# Strand pairing between a minibinder and Bacteroides SecB

A phenylalanine on an accessible β-strand marks this site on the Bacteroides preprotein translocase subunit SecB. The starting binder, 69 residues long, lays its third strand alongside that strand and rests its helix against neighboring side chains. All structures and binding effects described here come from calculation, not experiment.

Target sequence: MAKTVPVNIKISLLNLTETLYRFNYDYDYSTIKPDDLKVDFIHSFKSDQEKGEFGVEVKARYKSAHDNCVLAELGVYTNFRIDPFSAFIKMETEKGFETNLPDALEHLCEINVGALRGIFFTKLKGTPLEKYLIPLIPMNAIISPANIKKEE

Starting binder: MSEIEELLEILKEVLEEAKKEGLEPVGPYKIKAFEFKDKKKKPLLLVQVFKDPDGKKFIKVIVLRFYLN

Predicted complex (target, then binder):
Amino acid sequence: MAKTVPVNIKISLLNLTETLYRFNYDYDYSTIKPDDLKVDFIHSFKSDQEKGEFGVEVKARYKSAHDNCVLAELGVYTNFRIDPFSAFIKMETEKGFETNLPDALEHLCEINVGALRGIFFTKLKGTPLEKYLIPLIPMNAIISPANIKKEE
Amino acid sequence: MSEIEELLEILKEVLEEAKKEGLEPVGPYKIKAFEFKDKKKKPLLLVQVFKDPDGKKFIKVIVLRFYLN
């Protein structure tokens, strides 16, 4: 029977920043149906070993599937201090970096997306997009993209 | 295949932004379709890694596409 050994790291939220927001006021929203909406997420993970800092940014774009027009976009950046940093991130020159603690990375991503969802909710109040919530994201796919074959 | 072409347009935007910040791509991009329960269409995943020229900082960018409903 396998036994997990606890790893003690300290995680501090250093800042939370709205990196961008735009809303397309010129679009004819009367043409938008729920099946015509799509959401793109652009996640950026920034590792700074010297400072012991790990940043997570997500940009979410609501788009019309009819014409691929960006209807609204919000970016949110959360920066964390992680001590000791090497217990969390393993630097690899060919692949960038990977985490030794995928559950901790998932937690940081959930904090970031939770902030995005809350801020977007506030921004979209009173707009034609108010009723559309940011979908749940399969964090495993984000955290462990190493399951993707190298040759492809 | 218009969905993959749309993801590649996002990748072009990311590459241009990375270039303005002095970042270099690390290896080729990867695209994967995966199963996500209760979804009519398979979400698509695109991954690209960047580094600064000195190798002190790394950025991993992941693009996901979802359909509402």

Each mutant is built on, and compared with, the baseline, meaning the best design up to that point. Mutations always refer to the binder.

## 1. V49I

V49I is predicted to be neutral. Valine on the second strand only grazes target K95 and G96, and the larger isoleucine does no more. The baseline stays.

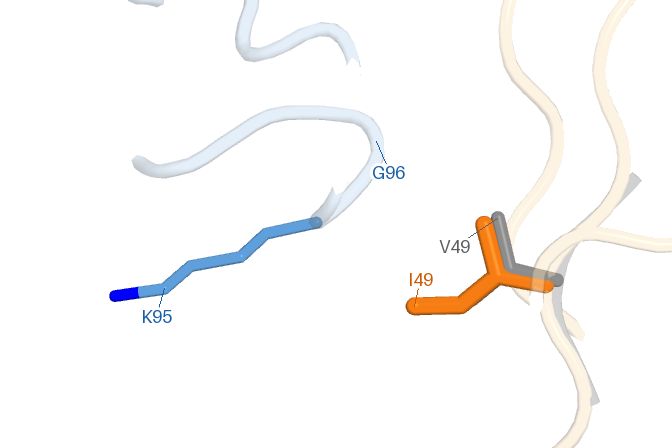
V49I near target K95 and G96, with the old side chain gray, the new one orange and target residues blue. The close-ups each come from a single predicted structure, whose polar contacts are dashed; some don't hold up in repeat predictions, and the text doesn't count them.

## 2. L64I

L64I leaves the modelled interaction essentially unchanged and is not kept. Isoleucine retains the backbone hydrogen bond to target F41 and the packing against target I142, while side-chain contact with F41 lapses at no evident cost.

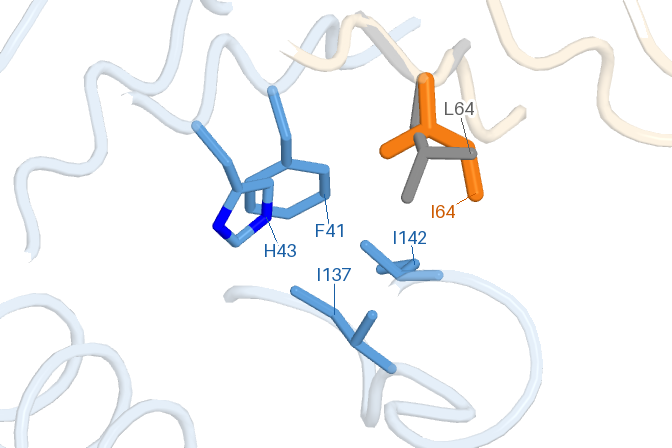
L64I with target F41, H43, I137 and I142.

## 3. K30R and L64I

Combining K30R with L64I makes no appreciable difference to the prediction. Neither basic residue at position 30 holds a steady contact with the target, and I64 behaves as before. The baseline stands.

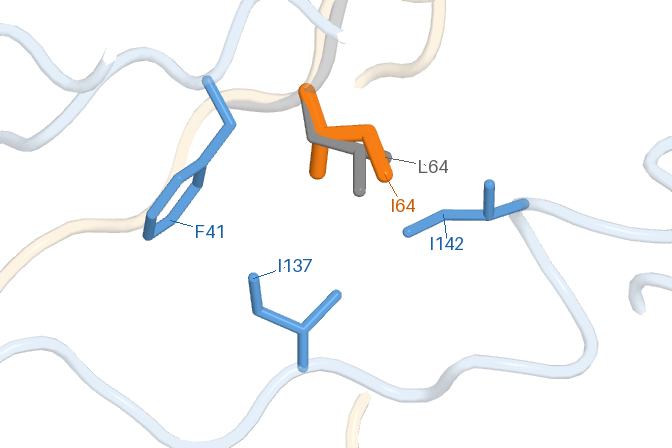
L64I with target F41, I137 and I142.

## 4. K56H and K57G

K56H with K57G comes out level in the prediction. H56 gains a hydrogen bond and packing with target E50, whereas G57 gives up the lysine's contact with target D48, and binder K60 loses its bond to the backbone of target F97. These changes may cancel, and neither mutation is retained.

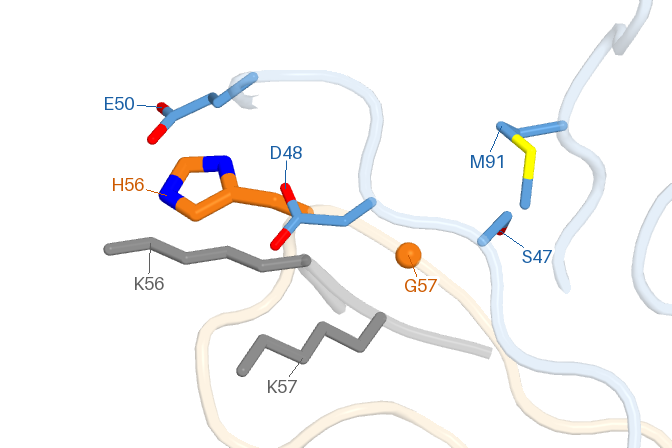
K56H and K57G with target S47, D48, E50 and M91.

## 5. K57Y and R65L

K57Y with R65L produces a large predicted gain and becomes the baseline. Y57 lies against target E92, T93 and E94, where the lysine had touched target D48. R65 had formed a salt bridge with target D40, but close to the like charges of target K38 and K63. L65 instead makes a backbone hydrogen bond with target V39.

The pose shifts, and the strand pairing slides by one residue: target V39 previously paired with binder F66, and target F41 now pairs with binder 63 instead of 64. Because side chains alternate along a strand, this changes which ones meet each face of the target. Leucine plausibly suits the nonpolar face better than arginine would, although the two mutations' contributions cannot be separated.

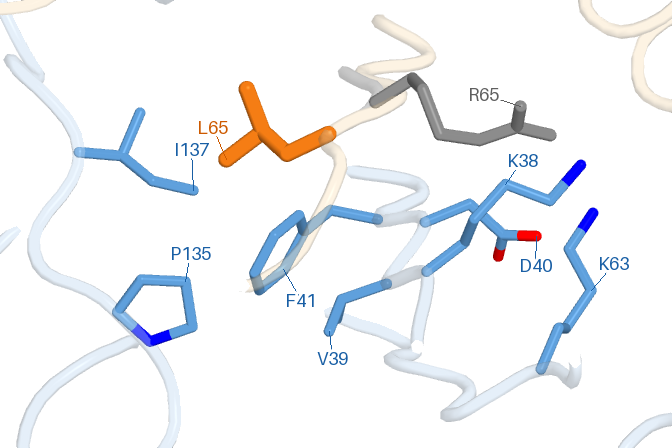
R65L with target K38, V39, D40, F41, K63, P135 and I137.

## 6. K60V

K60V is neither favored nor disfavored by the calculation. The lysine packs and hydrogen bonds with target S44, while valine makes only glancing contact with target H43 and S44. That bond appears dispensable, but the baseline keeps K60.

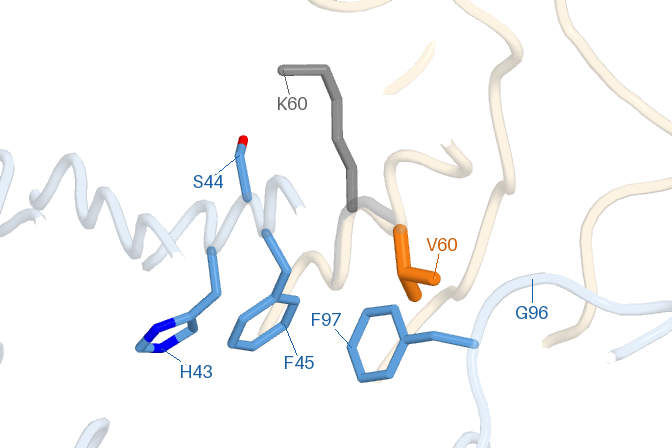
K60V with target H43, S44, F45, G96 and F97.

## 7. V63Y

V63Y is predicted to be beneficial and is carried forward. Valine pairs with the backbone of target F41 and packs against that residue alone. Tyrosine preserves both interactions, extends to target H43, I137 and I142, and hydrogen bonds to H43. Its ring probably fills nonpolar space that valine cannot reach, with a polar tip suited to the histidine. Since this mutation is made alone, the gain can be assigned to it.

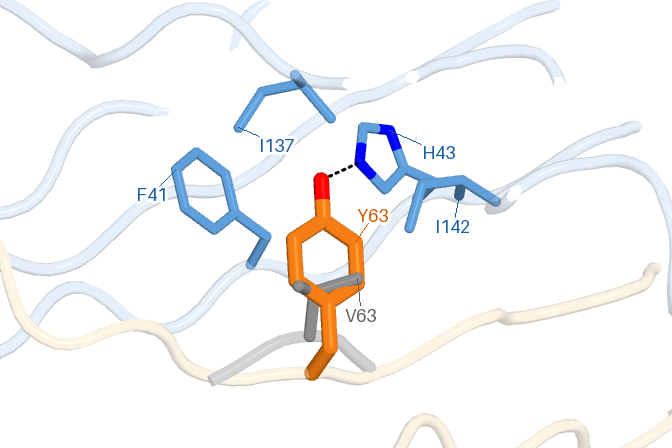
V63Y with target F41, H43, I137 and I142.

## 8. Y63N and F66E

Y63N with F66E brings a large predicted loss, and the calculation no longer places the binder reliably. The mutant removes the ring beside target F41 and the ring lying against target K38. Losing both nonpolar surfaces may undermine the strand pairing, but there are no dependable new contacts to confirm this. It is discarded.

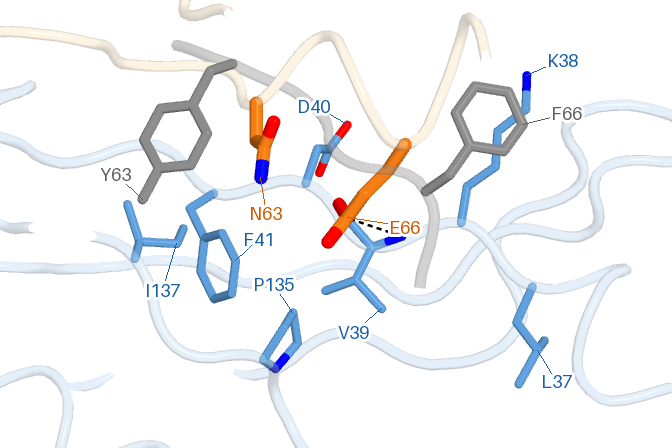
Y63N and F66E with target L37, K38, V39, D40, F41, P135 and I137.

## 9. K60Q and V61W

K60Q with V61W comes out behind in the prediction and is dropped. Q60 reproduces the lysine's contacts with target S44. W61 keeps the backbone bond to target H43 and adds packing against target H43, F45, I142 and I143. The contacts do not explain the loss, though tryptophan may be too bulky so close to binder Y63.

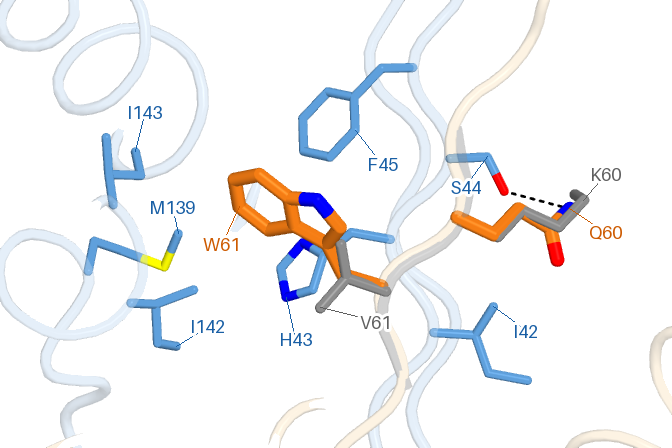
V61W and K60Q with target I42, H43, S44, F45, M139, I142 and I143.

## 10. Y57K and K60E

With Y57K and K60E, the modelled interaction gets much weaker. Position 57 leaves target E92, T93 and E94 for a salt bridge with target D48, and E60 trades target S44 for backbone pairing with target F45. Binder I62 again pairs with target H43, indicating a return to the starting register, and the helix loses some packing on target D40 and I42. The new salt bridge apparently cannot compensate, so the baseline holds.

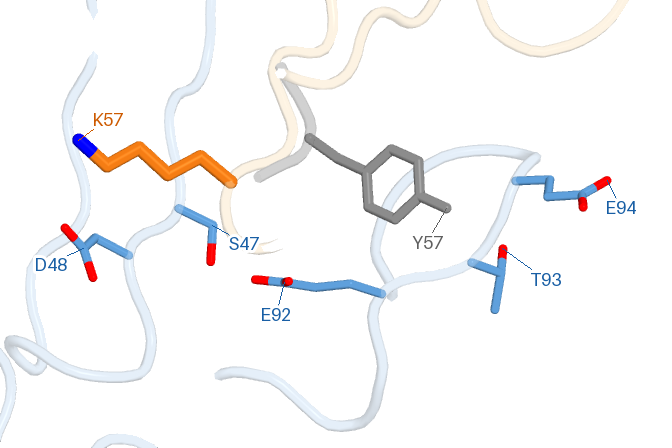
Y57K with target S47, D48, E92, T93 and E94.

## 11. V49F, I62K and Y67R

The combination of V49F, I62K and Y67R is strongly disfavored by the calculation. R67 forms a salt bridge with target D35, but forfeits the tyrosine's backbone pairing with target L37, packing on target L37, Y132 and L133, and hydrogen bond to the L133 backbone. K62 reaches target D40 while approaching the like charge of target R61, and binder I10 loses its packing. F49 moves from target E94 and K95 toward G96 and the C-terminal tail. New charge pairs seem a poor exchange for the lost packing, and none of the mutations is kept.

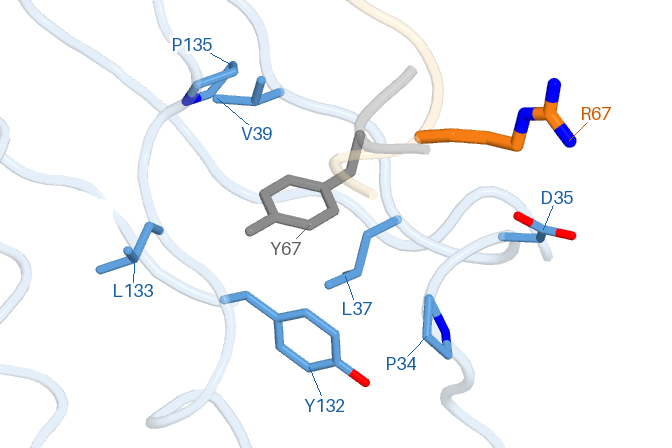
Y67R with target P34, D35, L37, V39, Y132, L133 and P135.

## 12. K32L, F34L and L68K

K32L, F34L and L68K together fall far behind in the prediction. L32 touches target P145 just as lysine does. However, F34 spans target P138, A141 and I142, whereas L34 reaches only A141. K68 merely brushes target D35, where leucine packs against both P34 and D35. Reduced nonpolar coverage at the two sites is a likely cause, and the baseline is unchanged.

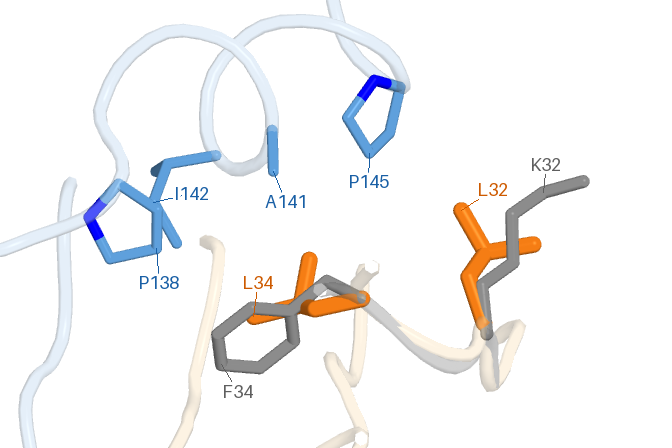
F34L and K32L with target P138, A141, I142 and P145.

## 13. I10N, E17Y and Y67L

The mutant carrying I10N, E17Y and Y67L is predicted to be deleterious and is set aside. N10 replaces packing on target D40 and I42 with hydrogen bonds to target D40 and R61. Y17 loses the salt bridge to target K59. L67 keeps the backbone pairing and packs on target L37, V39, Y62, Y132 and P135, but lacks the bond to target L133. Any of these losses could contribute.

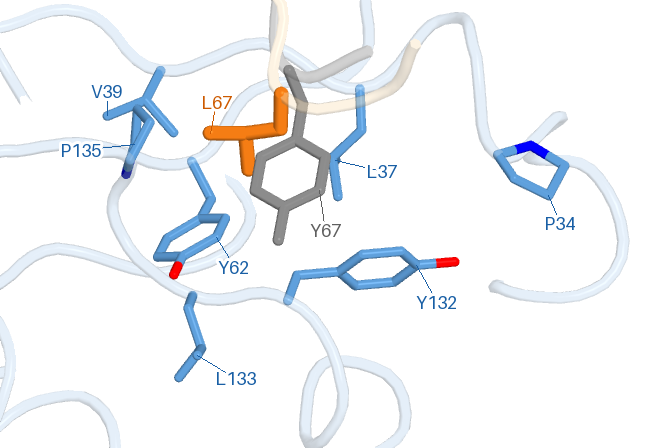
Y67L with target P34, L37, V39, Y62, Y132, L133 and P135.

## 14. L8K, K37P and F58V

L8K, K37P and F58V yield a predicted gain, and all three enter the baseline. Position 8 has no steady target contact before or after. Binder P37 packs against target P138, which the lysine does not, and may also stiffen its loop. V58 still rests on target K46, which gains a salt bridge with binder D52, perhaps because the smaller side chain leaves room. No mutant isolates these effects.

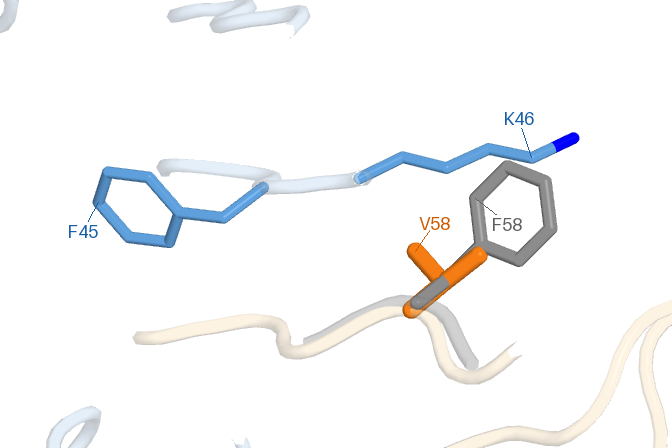
F58V with target F45 and K46.

## 15. P37W, I62V and Y63L

P37W, I62V and Y63L make the modelled interaction far weaker. W37 contacts target L136 instead of P138, and V62 largely withdraws from target I42. L63 keeps target F41 and I142 but loses H43 and I137, while binder F34 and L45 also lose contact with I142. Packing around this patch appears to loosen, and the mutant is not adopted.

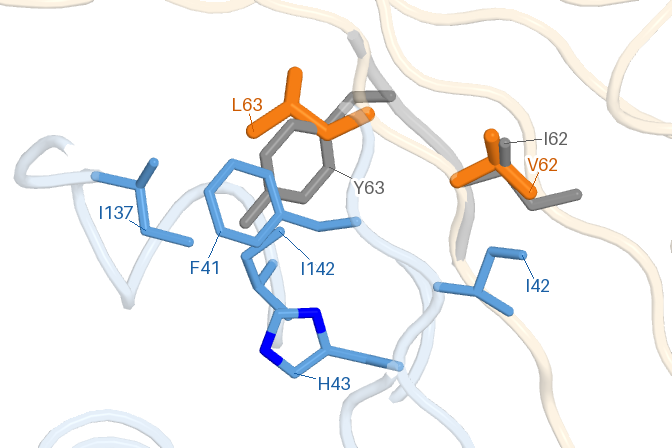
Y63L and I62V with target F41, I42, H43, I137 and I142.

## 16. L45G and Y63F

L45G with Y63F is disfavored by the calculation. F63 packs against the same residues as tyrosine but cannot make its hydrogen bond to target H43. G45 loses contact with target I142, and glycine may also destabilize the binder's second strand. Either change could account for the loss, so the baseline retains both L45 and Y63.

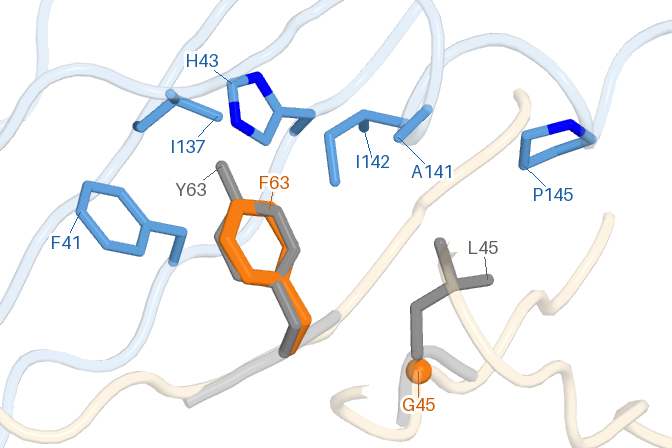
Y63F and L45G with target F41, H43, I137, A141, I142 and P145.

## 17. F34Y, Y57K and V58I

F34Y, Y57K and V58I result in a predicted loss and are not kept. Y34 maintains packing on target A141 and I142 and adds N147, and I58 still lies against target K46. K57, however, only skims the surface, losing the tyrosine's packing on target E92, T93 and E94. Binder P37 also leaves target P138. Both mutants containing Y57K fare worse, which suggests, without proving, that the ring matters.

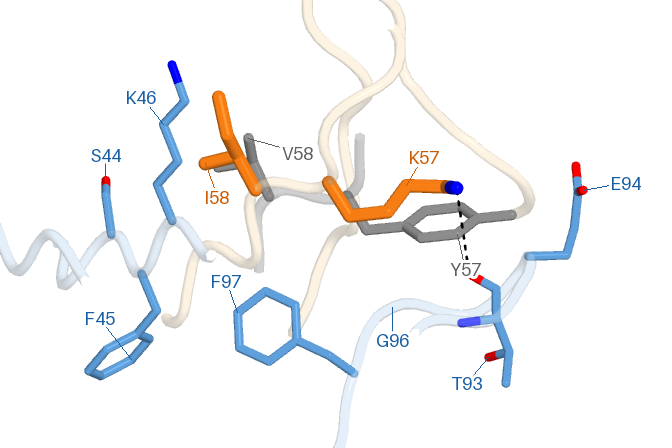
Y57K and V58I with target S44, F45, K46, T93, E94, G96 and F97.

## Final design and site requirements

The best design is mutant 14, which carries L8K, K37P, K57Y, F58V, V63Y and R65L. It is predicted to bind far better than the starting design, and its interface is modelled with confidence.

Final binder: MSEIEELKEILKEVLEEAKKEGLEPVGPYKIKAFEFPDKKKKPLLLVQVFKDPDGKYVIKVIYLLFYLN

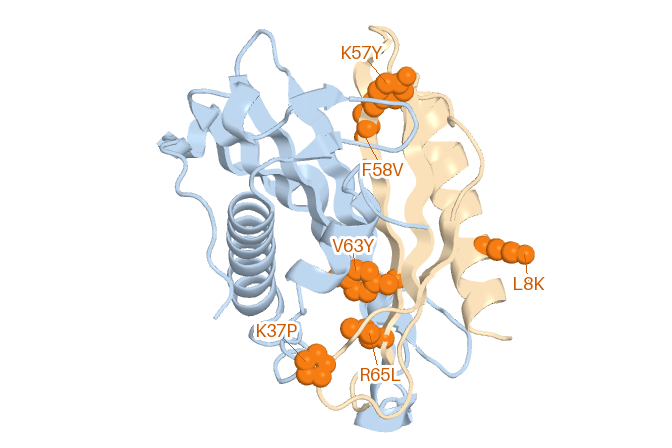
The final complex, with the target pale blue, the binder pale orange and side chains that differ from the start shown as orange spheres.

The predictions favor a continuous strand pairing in which binder I59, V61, Y63, L65 and Y67 bond to the backbone of target F45, H43, F41, V39 and L37, respectively. The clearest preference is for tyrosine at binder 63, covering target F41, I137 and I142 and hydrogen bonding to target H43. Evidence from combined mutations also supports tyrosine at 57 against target E92 to E94, leucine at 65, and tyrosine at 67 beside target Y132 and L133.

Around this strand, the favored design keeps nonpolar side chains: binder F34, F36, P37 and L45 over the target patch from I137 to I142, binder I10, V14 and I62 on target I42, and binder F66 and L68 near the end of the pairing. Salt bridges to target K38, K46 and R61 lie at the margins, and binder 60 tolerates valine. The calculations generally disfavor combinations that shrink the packing residues or exchange them for polar or charged ones, even when a new salt bridge forms, and they caution against adding bulk at binder 61.